# A nanobody against the flagellar chaperone FlgA

The starting design is a nanobody that sits against strands, loops and a short helix of FlgA, the flagellar basal body P-ring formation chaperone of Brevundimonas sp. Its structures and all outcomes here come from computer prediction, with no binding measured.

Target sequence, possibly a single domain: GMSARRALRAGQAISLRDLTTPVVIARNDMVEVLYQDNGIELTITGRAQRQAAVGEVVQVMNLQSNRTIEAVAVAPGRALAGPAALAMRTP

Starting nanobody: QVQLVESGGALVQPGGSLRLSCAASGFTDDIYLMRWYRQAPGKEREWVAGMFVYSGKTSYEDSVKGRFTISRDDARNTVYLQMNSLKPEDTAVYYCNVISYRSYWGQGTQVTVSS

Modelled complex:
Amino acid sequence: GMSARRALRAGQAISLRDLTTPVVIARNDMVEVLYQDNGIELTITGRAQRQAAVGEVVQVMNLQSNRTIEAVAVAPGRALAGPAALAMRTP
Amino acid sequence: QVQLVESGGALVQPGGSLRLSCAASGFTDDIYLMRWYRQAPGKEREWVAGMFVYSGKTSYEDSVKGRFTISRDDARNTVYLQMNSLKPEDTAVYYCNVISYRSYWGQGTQVTVSS
């Protein structure tokens, strides 16, 4: 998996951090997902099915319905869903 | 009050360049994503470019890769879109979009590329 790291060289922290994308969602984390499609905007809360670094796709299970949604991780505990969010995913 | 103000739209000739700005103010929560969209007459609004604020990573729609660059002023909540090698098909209203706890949109700025 990918994880956050800090550069040890002076003046290069941002460049080295760009080479190691931070993991911001762990498996089983509760994640707040903002869904957007065609002007519709909904927030759901669910349980992450896998870990994810920023930009990676993660399945989030809505515990009320037991359905999952594909979302793109953006920050600790935060993800976005919908067509435009998926367009920004990293492979 | 959250405000997003786009600027920089203009009439330019094919092959020209423009730099769009989006000044974000009034946010009290973290910003997660900064994006540019565009809407040409008679078409649906389409995503153009985005930046993941937490990591700094950027992403681009295929037709603009290598020509457009999204960037951010670290001292301000301002995002830019540098547009080079402009083509007539880039003609559109360009919108700034910011994701915090919800999605916010600006009013748009008109870019027209015509000889």
């Amino acid at each position: 998996g990918m994880s956050a790291r800090r550069a040890l060289r002076a003046g290069q922290a941002i460049s080295l951090r760009d080479l190691t994308t931070p993991v911001v969602i762990a498996r089983n984390d509760m994640v707040e997902v903002l869904y957007q499609d065609n002007g519709i905007e909904l927030t759901i809360t669910g349980r992450a099915q896998r870990q994810a670094a920023v930009g990676e796709v993660v399945q989030v299970m809505n515990l009320q319905s037991n359905r999952t949604i594909e979302a793109v991780a953006v920050a600790p505990g935060r993800a976005l869903a919908g067509p435009a969010a998926l367009a920004m995913r990293t492979p | 009050q959250v405000q997003l103000v786009e600027s920089g739209g203009a009439l330019v000739q094919p092959g020209g360049s423009l730099r769009l700005s989006c000044a974000a103010s009034g946010f009290t929560d973290d910003i997660y994503l900064m994006r540019w969209y565009r809407q040409a007459p008679g078409k649906e609004r389409e995503w153009v470019a985005g930046m993941f604020v937490y990591s700094g990573k950027t992403s681009y729609e295929d037709s603009v890769k290598g020509r457009f660059t999204i960037s951010r002023d670290d001292a301000r909540n301002t995002v830019y879109l540098q547009m080079n090698s402009l083509k007539p098909e880039d003609t559109a209203v360009y919108y700034c979009n910011v994701i915090s706890y919800r999605s916010y949109w600006g009013q748009g700025t008109q870019v027209t590329v015509s000889s």

Numbering is sequential along each chain, not by an antibody scheme. Target residues are always called such; all others belong to the nanobody.

In CDR2, F52 lies on a nonpolar patch formed by target V54, G55, V72, V74 and M88, with Y54 nearby. CDR1 and CDR3 meet the strands carrying target L34, Q36, R78 and L80, while framework residues W47 and Y37 rest on the helix. Each candidate is built from the best design so far, called the template, and compared with it.

## CDR2 beside the target helix

What does K57R do to predicted affinity?

It leaves it about level, and the template keeps lysine. K57 hydrogen-bonds to target T21, whereas arginine reaches the backbone of target M88. One long, positive side chain replaces another, and the exchange of bonds appears roughly even.

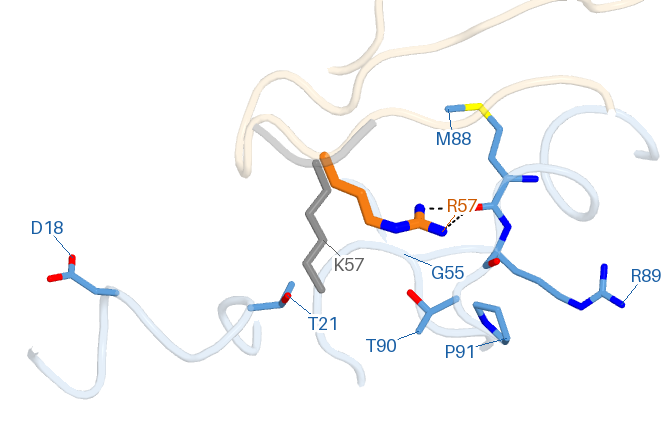
K57R is shown with the old side chain in gray, the new one in orange and target residues, including T21 and M88, in blue. Here and below, any dashes link polar atoms that lie close in one sampled model; the text goes by what most predictions agree on, which may be fewer bonds.

How does G50L fare?

It scores far below the template and is dropped. G50 only grazes target M88, and with leucine the nanobody has no reliably predicted placement. Glycine has no side chain, so there may be too little room for a bulky replacement.

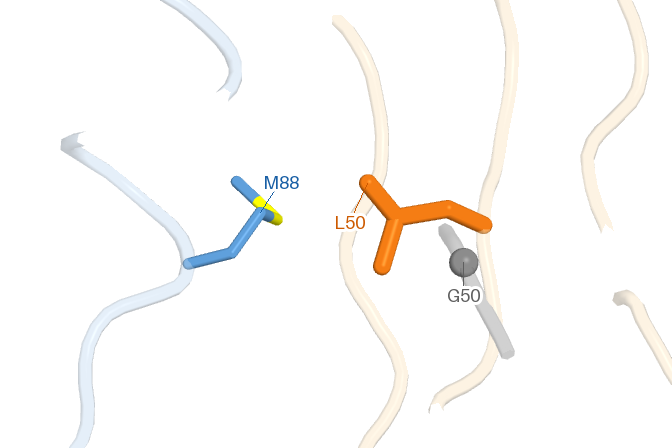
G50L is shown beside target M88.

## The tyrosines around target A75 and R78

What follows when Y32R is paired with S103V?

The predicted effect is strongly negative, and neither edit is kept. In the template, Y32 lies against target V74, A75 and R78, while S103 hydrogen-bonds to target Q36 and, through its backbone, to target E41. The candidate cannot be placed with confidence. Arginine could be repelled by target R78, and valine lacks serine's hydroxyl, but their effects cannot be separated.

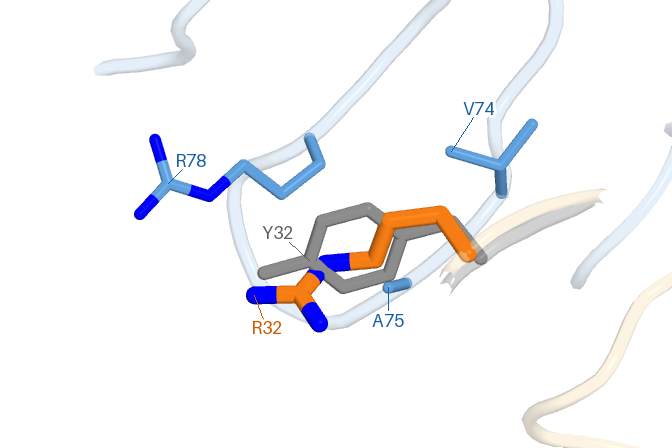
Y32R appears with target V74, A75 and R78.

Where does a candidate with Y32M and Y54K land?

It comes out behind in the prediction, so the template stands. Methionine keeps the partners of Y32, but lysine holds none of those of Y54: target P22, V24, V54, A75 and P76. L33 also leaves target L80. A charged side chain plausibly suits the nonpolar surface under position 54 poorly, though Y32M may contribute.

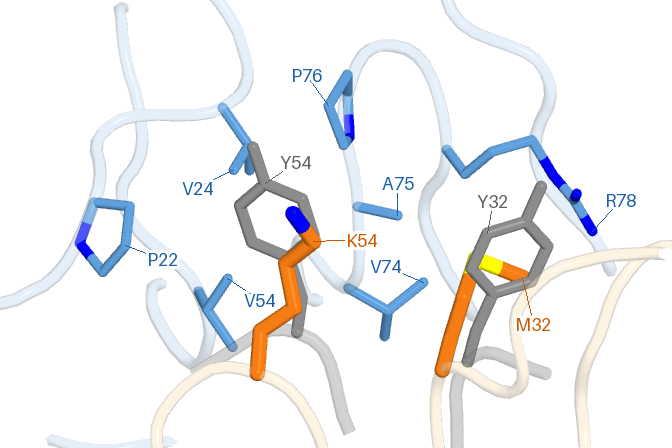
Y32M and Y54K appear with target residues including V54, A75, P76 and R78.

What if Y54K comes with Y101K?

Predicted affinity is lower, and both edits are discarded. K54 again finds no lasting partner, and F52 loses target V72 and V74. Y101 both leans on and hydrogen-bonds to target R78, whereas K101 offers it only a backbone hydrogen bond. The shared Y54K is a suspect, although neither candidate isolates it.

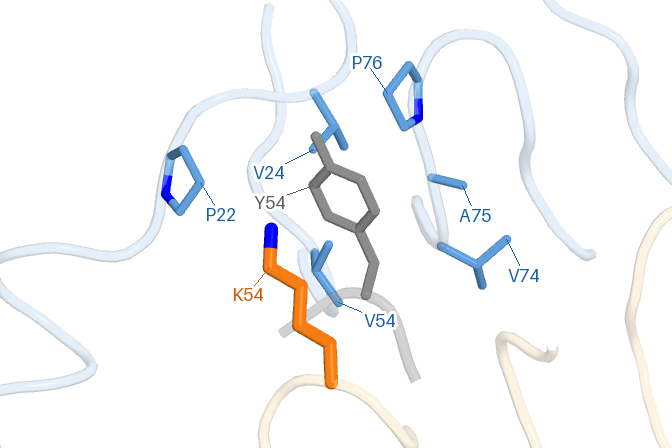
Y54K is shown near target P22, V54, A75 and P76.

## CDR3 and the target strands

How does Y101R alone compare?

It scores above the template and is carried forward. The tyrosine's packing and hydrogen bond with target R78 disappear, and arginine makes no persistent contact in their place. The contacts do not explain this gain.

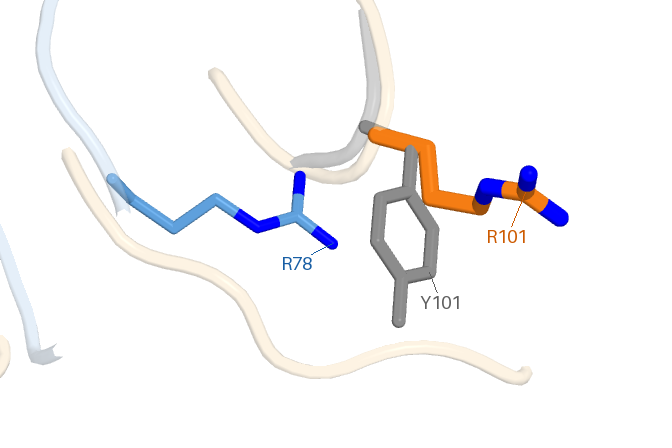
Y101R is shown with target R78.

What is the effect of N97Y?

It is predicted to weaken binding, so N97 stays. Asparagine has no regular partner here, while tyrosine hydrogen-bonds to target Q36. However, R35 loses its own bond to that residue, and Y37 and W47 lose target A84 and A87, respectively. The larger ring may make its bond at its neighbors' expense.

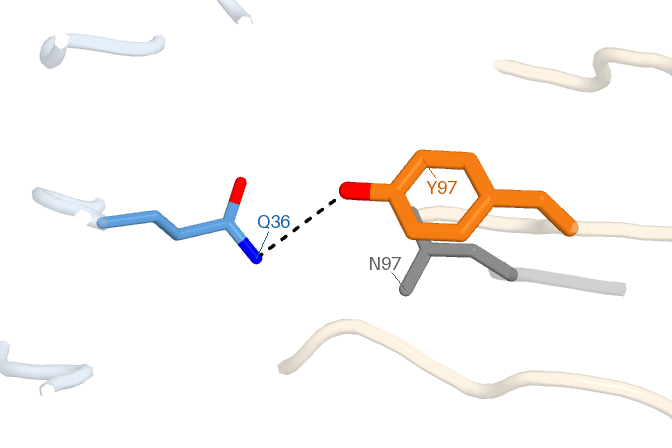
N97Y appears beside target Q36.

How does the prediction respond to S100A?

The predicted effect is neutral, and serine is retained. Neither side chain engages the target steadily, which suggests that the hydroxyl contributes little.

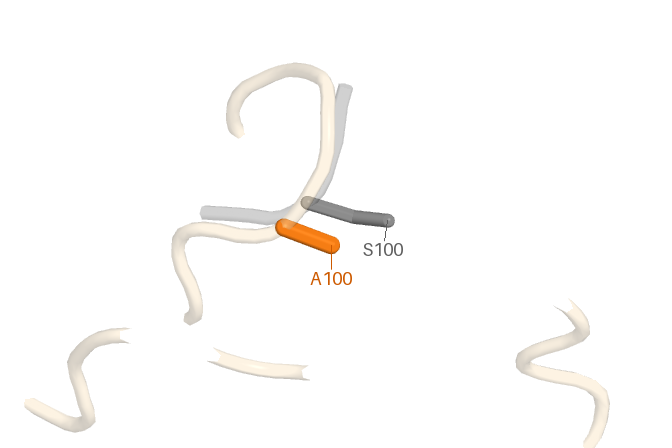
S100A is shown with no target residue close enough to draw.

What happens with I99Y?

Predicted affinity is higher, and Y99 joins R101 in the template. Tyrosine keeps isoleucine's contacts with target L34 and L80 and extends to target V74. S103 and W105 gain hydrogen bonds to target E41, although Y54 lets go of target P22, V24 and V54. The longer aromatic side chain probably covers the nonpolar face of the strands more fully.

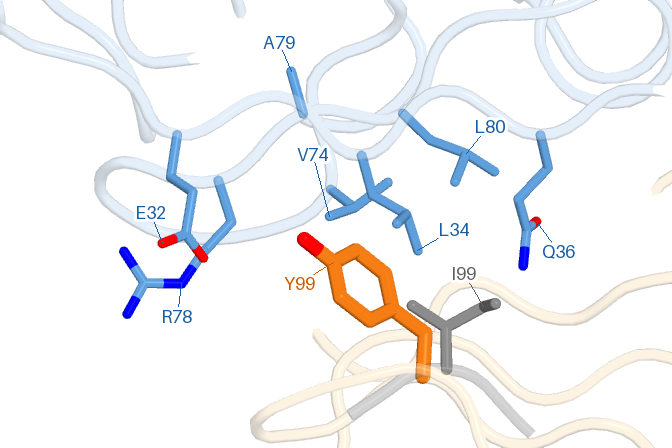
I99Y is shown among target residues including L34, V74, R78 and L80.

## CDR2 and the target loops

Which way does K57I move the prediction?

Predicted affinity is much lower, and the edit is dropped. Lysine's hydrogen bond to target T21 gives way to isoleucine resting against target R17. Since arginine is tolerated here and also donates a hydrogen bond, the position seems to favor a long side chain with a positive, polar tip.

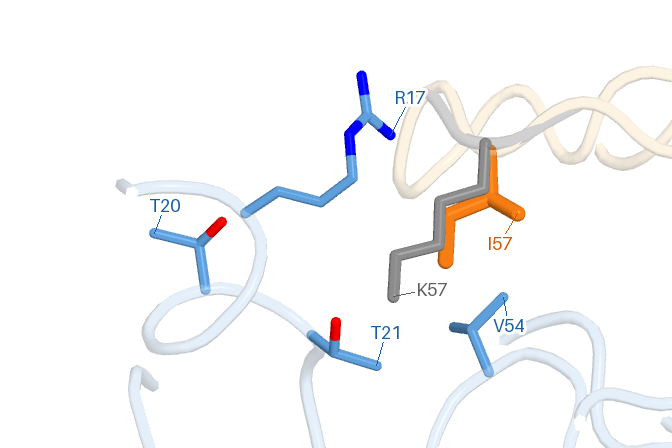
K57I appears with target R17, T20, T21 and V54.

What comes of Y54G?

The candidate falls far behind in the prediction and is set aside. Y54 now lies on target A75 and P76, and glycine holds neither. F52 also loses target V74, and S55 loses target V54, so a side chain here may help seat the surrounding loop.

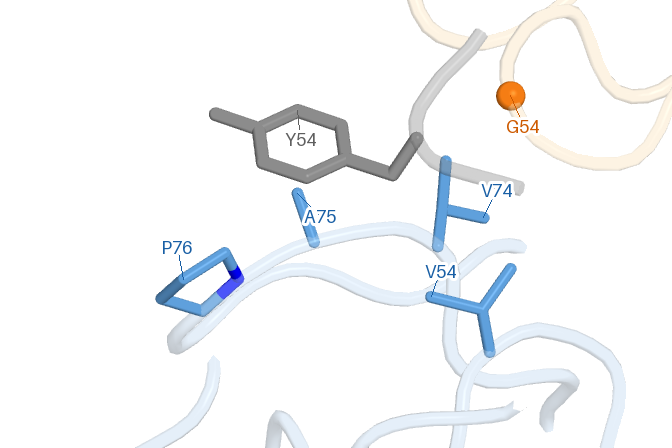
Y54G is shown with target V54, V74, A75 and P76.

How do Y54V and S103N perform together?

They score below the template, which is unchanged. Valine touches target V54 and A75 but gives up target P76. Asparagine keeps serine's hydrogen bond to target E41 and packs against target L34 and E41, but loses the bond to target Q36. Either the smaller side chain at 54 or the altered bonding at 103 could be responsible.

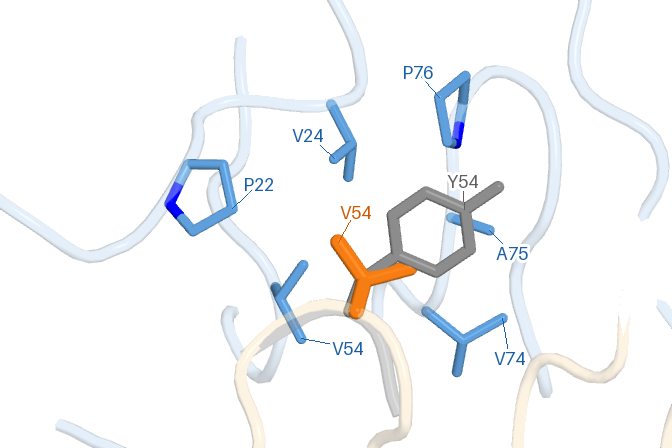
Y54V appears near target V54, A75 and P76.

And what of Y54E on its own?

It is predicted to weaken binding greatly and is not kept. Glutamate forms no stable contact where tyrosine covers target A75 and P76, and S55 again parts from target V54. A carboxylate is costly to remove from water, and this nonpolar patch probably offers nothing in return.

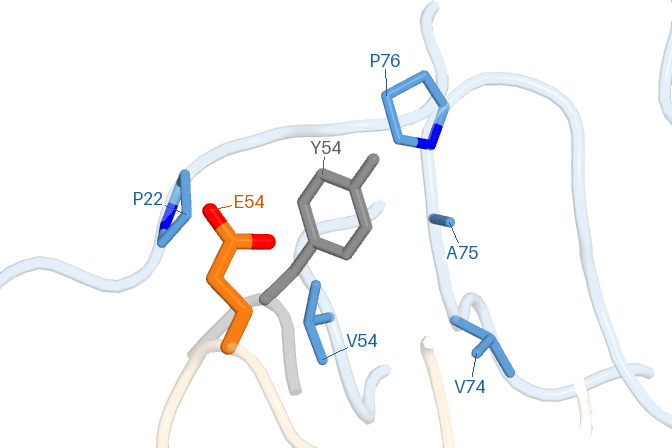
Y54E is shown near target P22, V54, A75 and P76.

## CDR1 and CDR2 around target V74 and M88

What results from combining R35I with Y54I?

The pair comes out ahead in the prediction, and both edits enter the template. I54 rests on target V54 and A75, in place of tyrosine's contacts with target A75 and P76. R35 bonds to target Q36 and lies against target M88, whereas I35 only brushes them.

Around these edits, Y37 trades target A84 for a hydrogen bond to target Q36, and L33 shifts from target M88 to target V74 and L80. Two nonpolar side chains may let this largely nonpolar interface settle better, but neither edit can be credited alone.

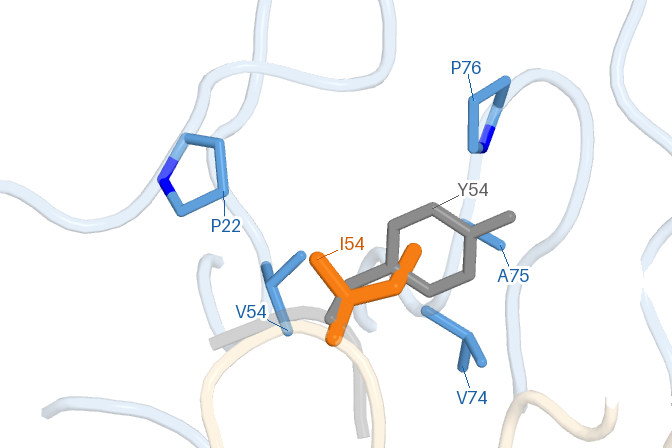
Y54I appears with target residues including V54, V74 and A75.

Where does M34I leave the design?

It scores about even with the template, so methionine remains. Neither residue holds a target contact, consistent with a position that usually points into the nanobody's own core.

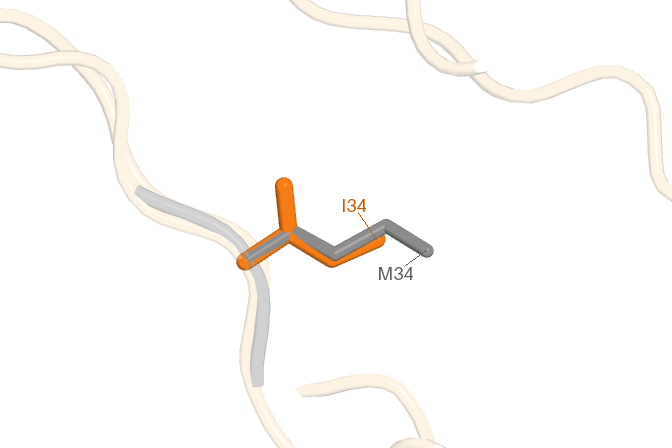
M34I is shown with no target residue near enough to include.

What is predicted for G50M with I54F?

The effect is strongly negative, and the template stands. G50 lies just within reach of target M88 and I54 sits on target V54 and A75, but the candidate has no dependable docked arrangement. The resemblance to G50L suggests crowding at position 50, leaving phenylalanine's own effect unknown.

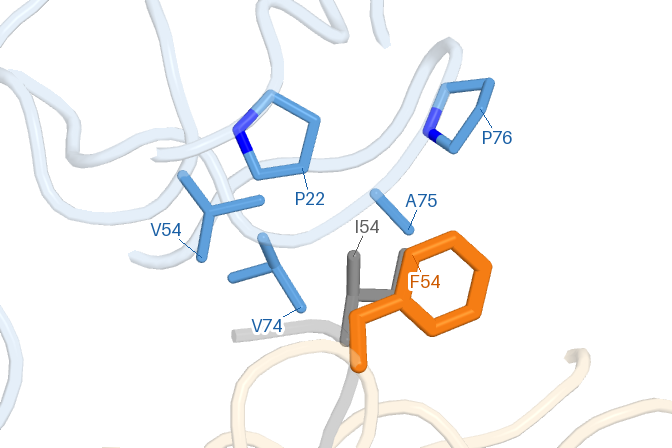
I54F is laid onto the earlier design's pose, near target V54, V74, A75 and P76.

How does a candidate carrying F52N and K57S rank?

It scores far below the template and is discarded. F52 spans target V54, G55, V72, V74 and M88, while asparagine merely skims part of that patch. Serine loses lysine's bond to target T21 and scarcely reaches target M88. Lost nonpolar packing and the lost hydrogen bond could both matter.

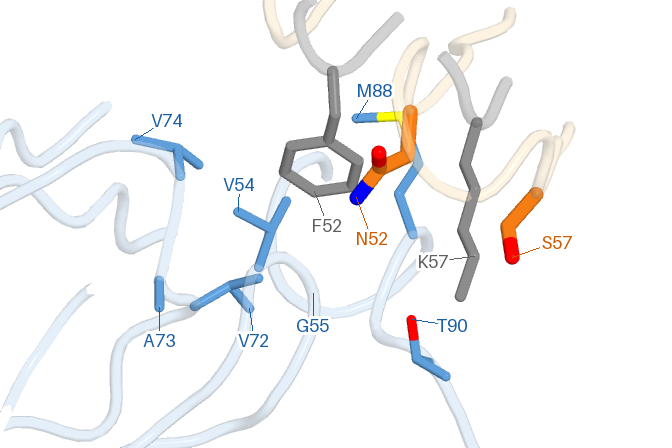
F52N and K57S appear with target residues including V54, V72, V74 and M88.

What does S55Y bring?

Its predicted effect is negative, so serine stays. Tyrosine keeps the contact with target V54 and adds target T21 and P22, but F52 loses target V72, W47 loses target M88, and the R45 backbone loses its bond to target N38. Extra bulk at the edge may shift the nanobody away from more useful contacts.

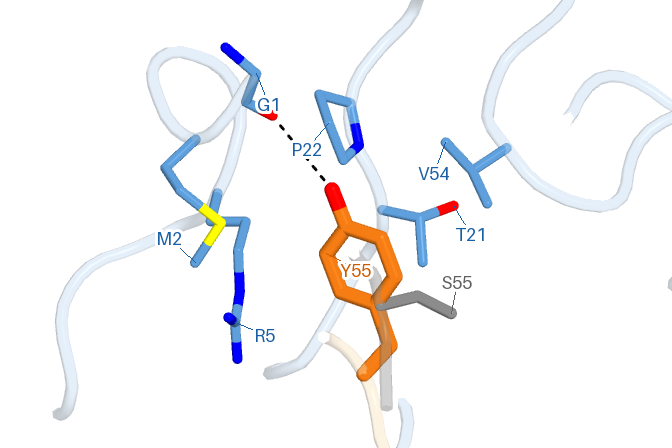
S55Y is shown with target residues including T21, P22 and V54.

How does L33Y compare with the template?

It comes out behind in the prediction and is not adopted. Tyrosine retains leucine's contacts with target V74 and L80 and adds a hydrogen bond to target Q36, while S103 loses touch with target L34. These small changes do not clearly account for the decline.

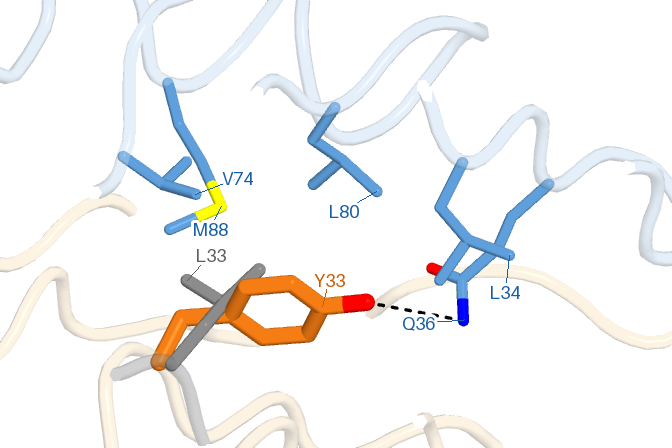
L33Y appears among target L34, Q36, V74, L80 and M88.

## The whole interface

The best design carries R35I, Y54I, I99Y and Y101R. It scores far above the starting design, and its interface is predicted with confidence.

Final nanobody: QVQLVESGGALVQPGGSLRLSCAASGFTDDIYLMIWYRQAPGKEREWVAGMFVISGKTSYEDSVKGRFTISRDDARNTVYLQMNSLKPEDTAVYYCNVYSRRSYWGQGTQVTVSS

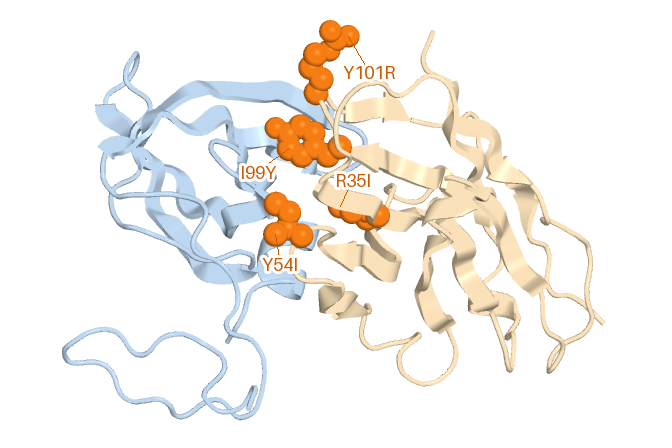
The final complex is shown with the target in pale blue, the nanobody in pale orange and the side chains that differ from the start as orange spheres.

The predictions favor a binder that covers this target's nonpolar surface with well-fitted nonpolar or aromatic side chains. F52 spans the patch from target V54 to M88, L33 meets target V74 and L80, Y32 lies on target A75 and R78, and W47 covers the helix. Tyrosine is favored over isoleucine at 99, where it finally packs against target L34 and R78 and hydrogen-bonds to target E32 and R78. Position 54 appears to need a sizable side chain that can pack on target A75, with isoleucine favored in combination with I35.

Polar contacts surround this center: K57 bonds to target T21, Y37 and N97 to target Q36, and S103 and W105 to target E41. The predictions favor lysine or arginine at 57 and, for unclear reasons, arginine over tyrosine at 101.

They disfavor bulk in place of G50, glycine or glutamate at 54 (and probably lysine), and isoleucine at 57. They also disfavor tyrosine at 33, 55 or 97, where it adds contacts of its own while others are lost elsewhere.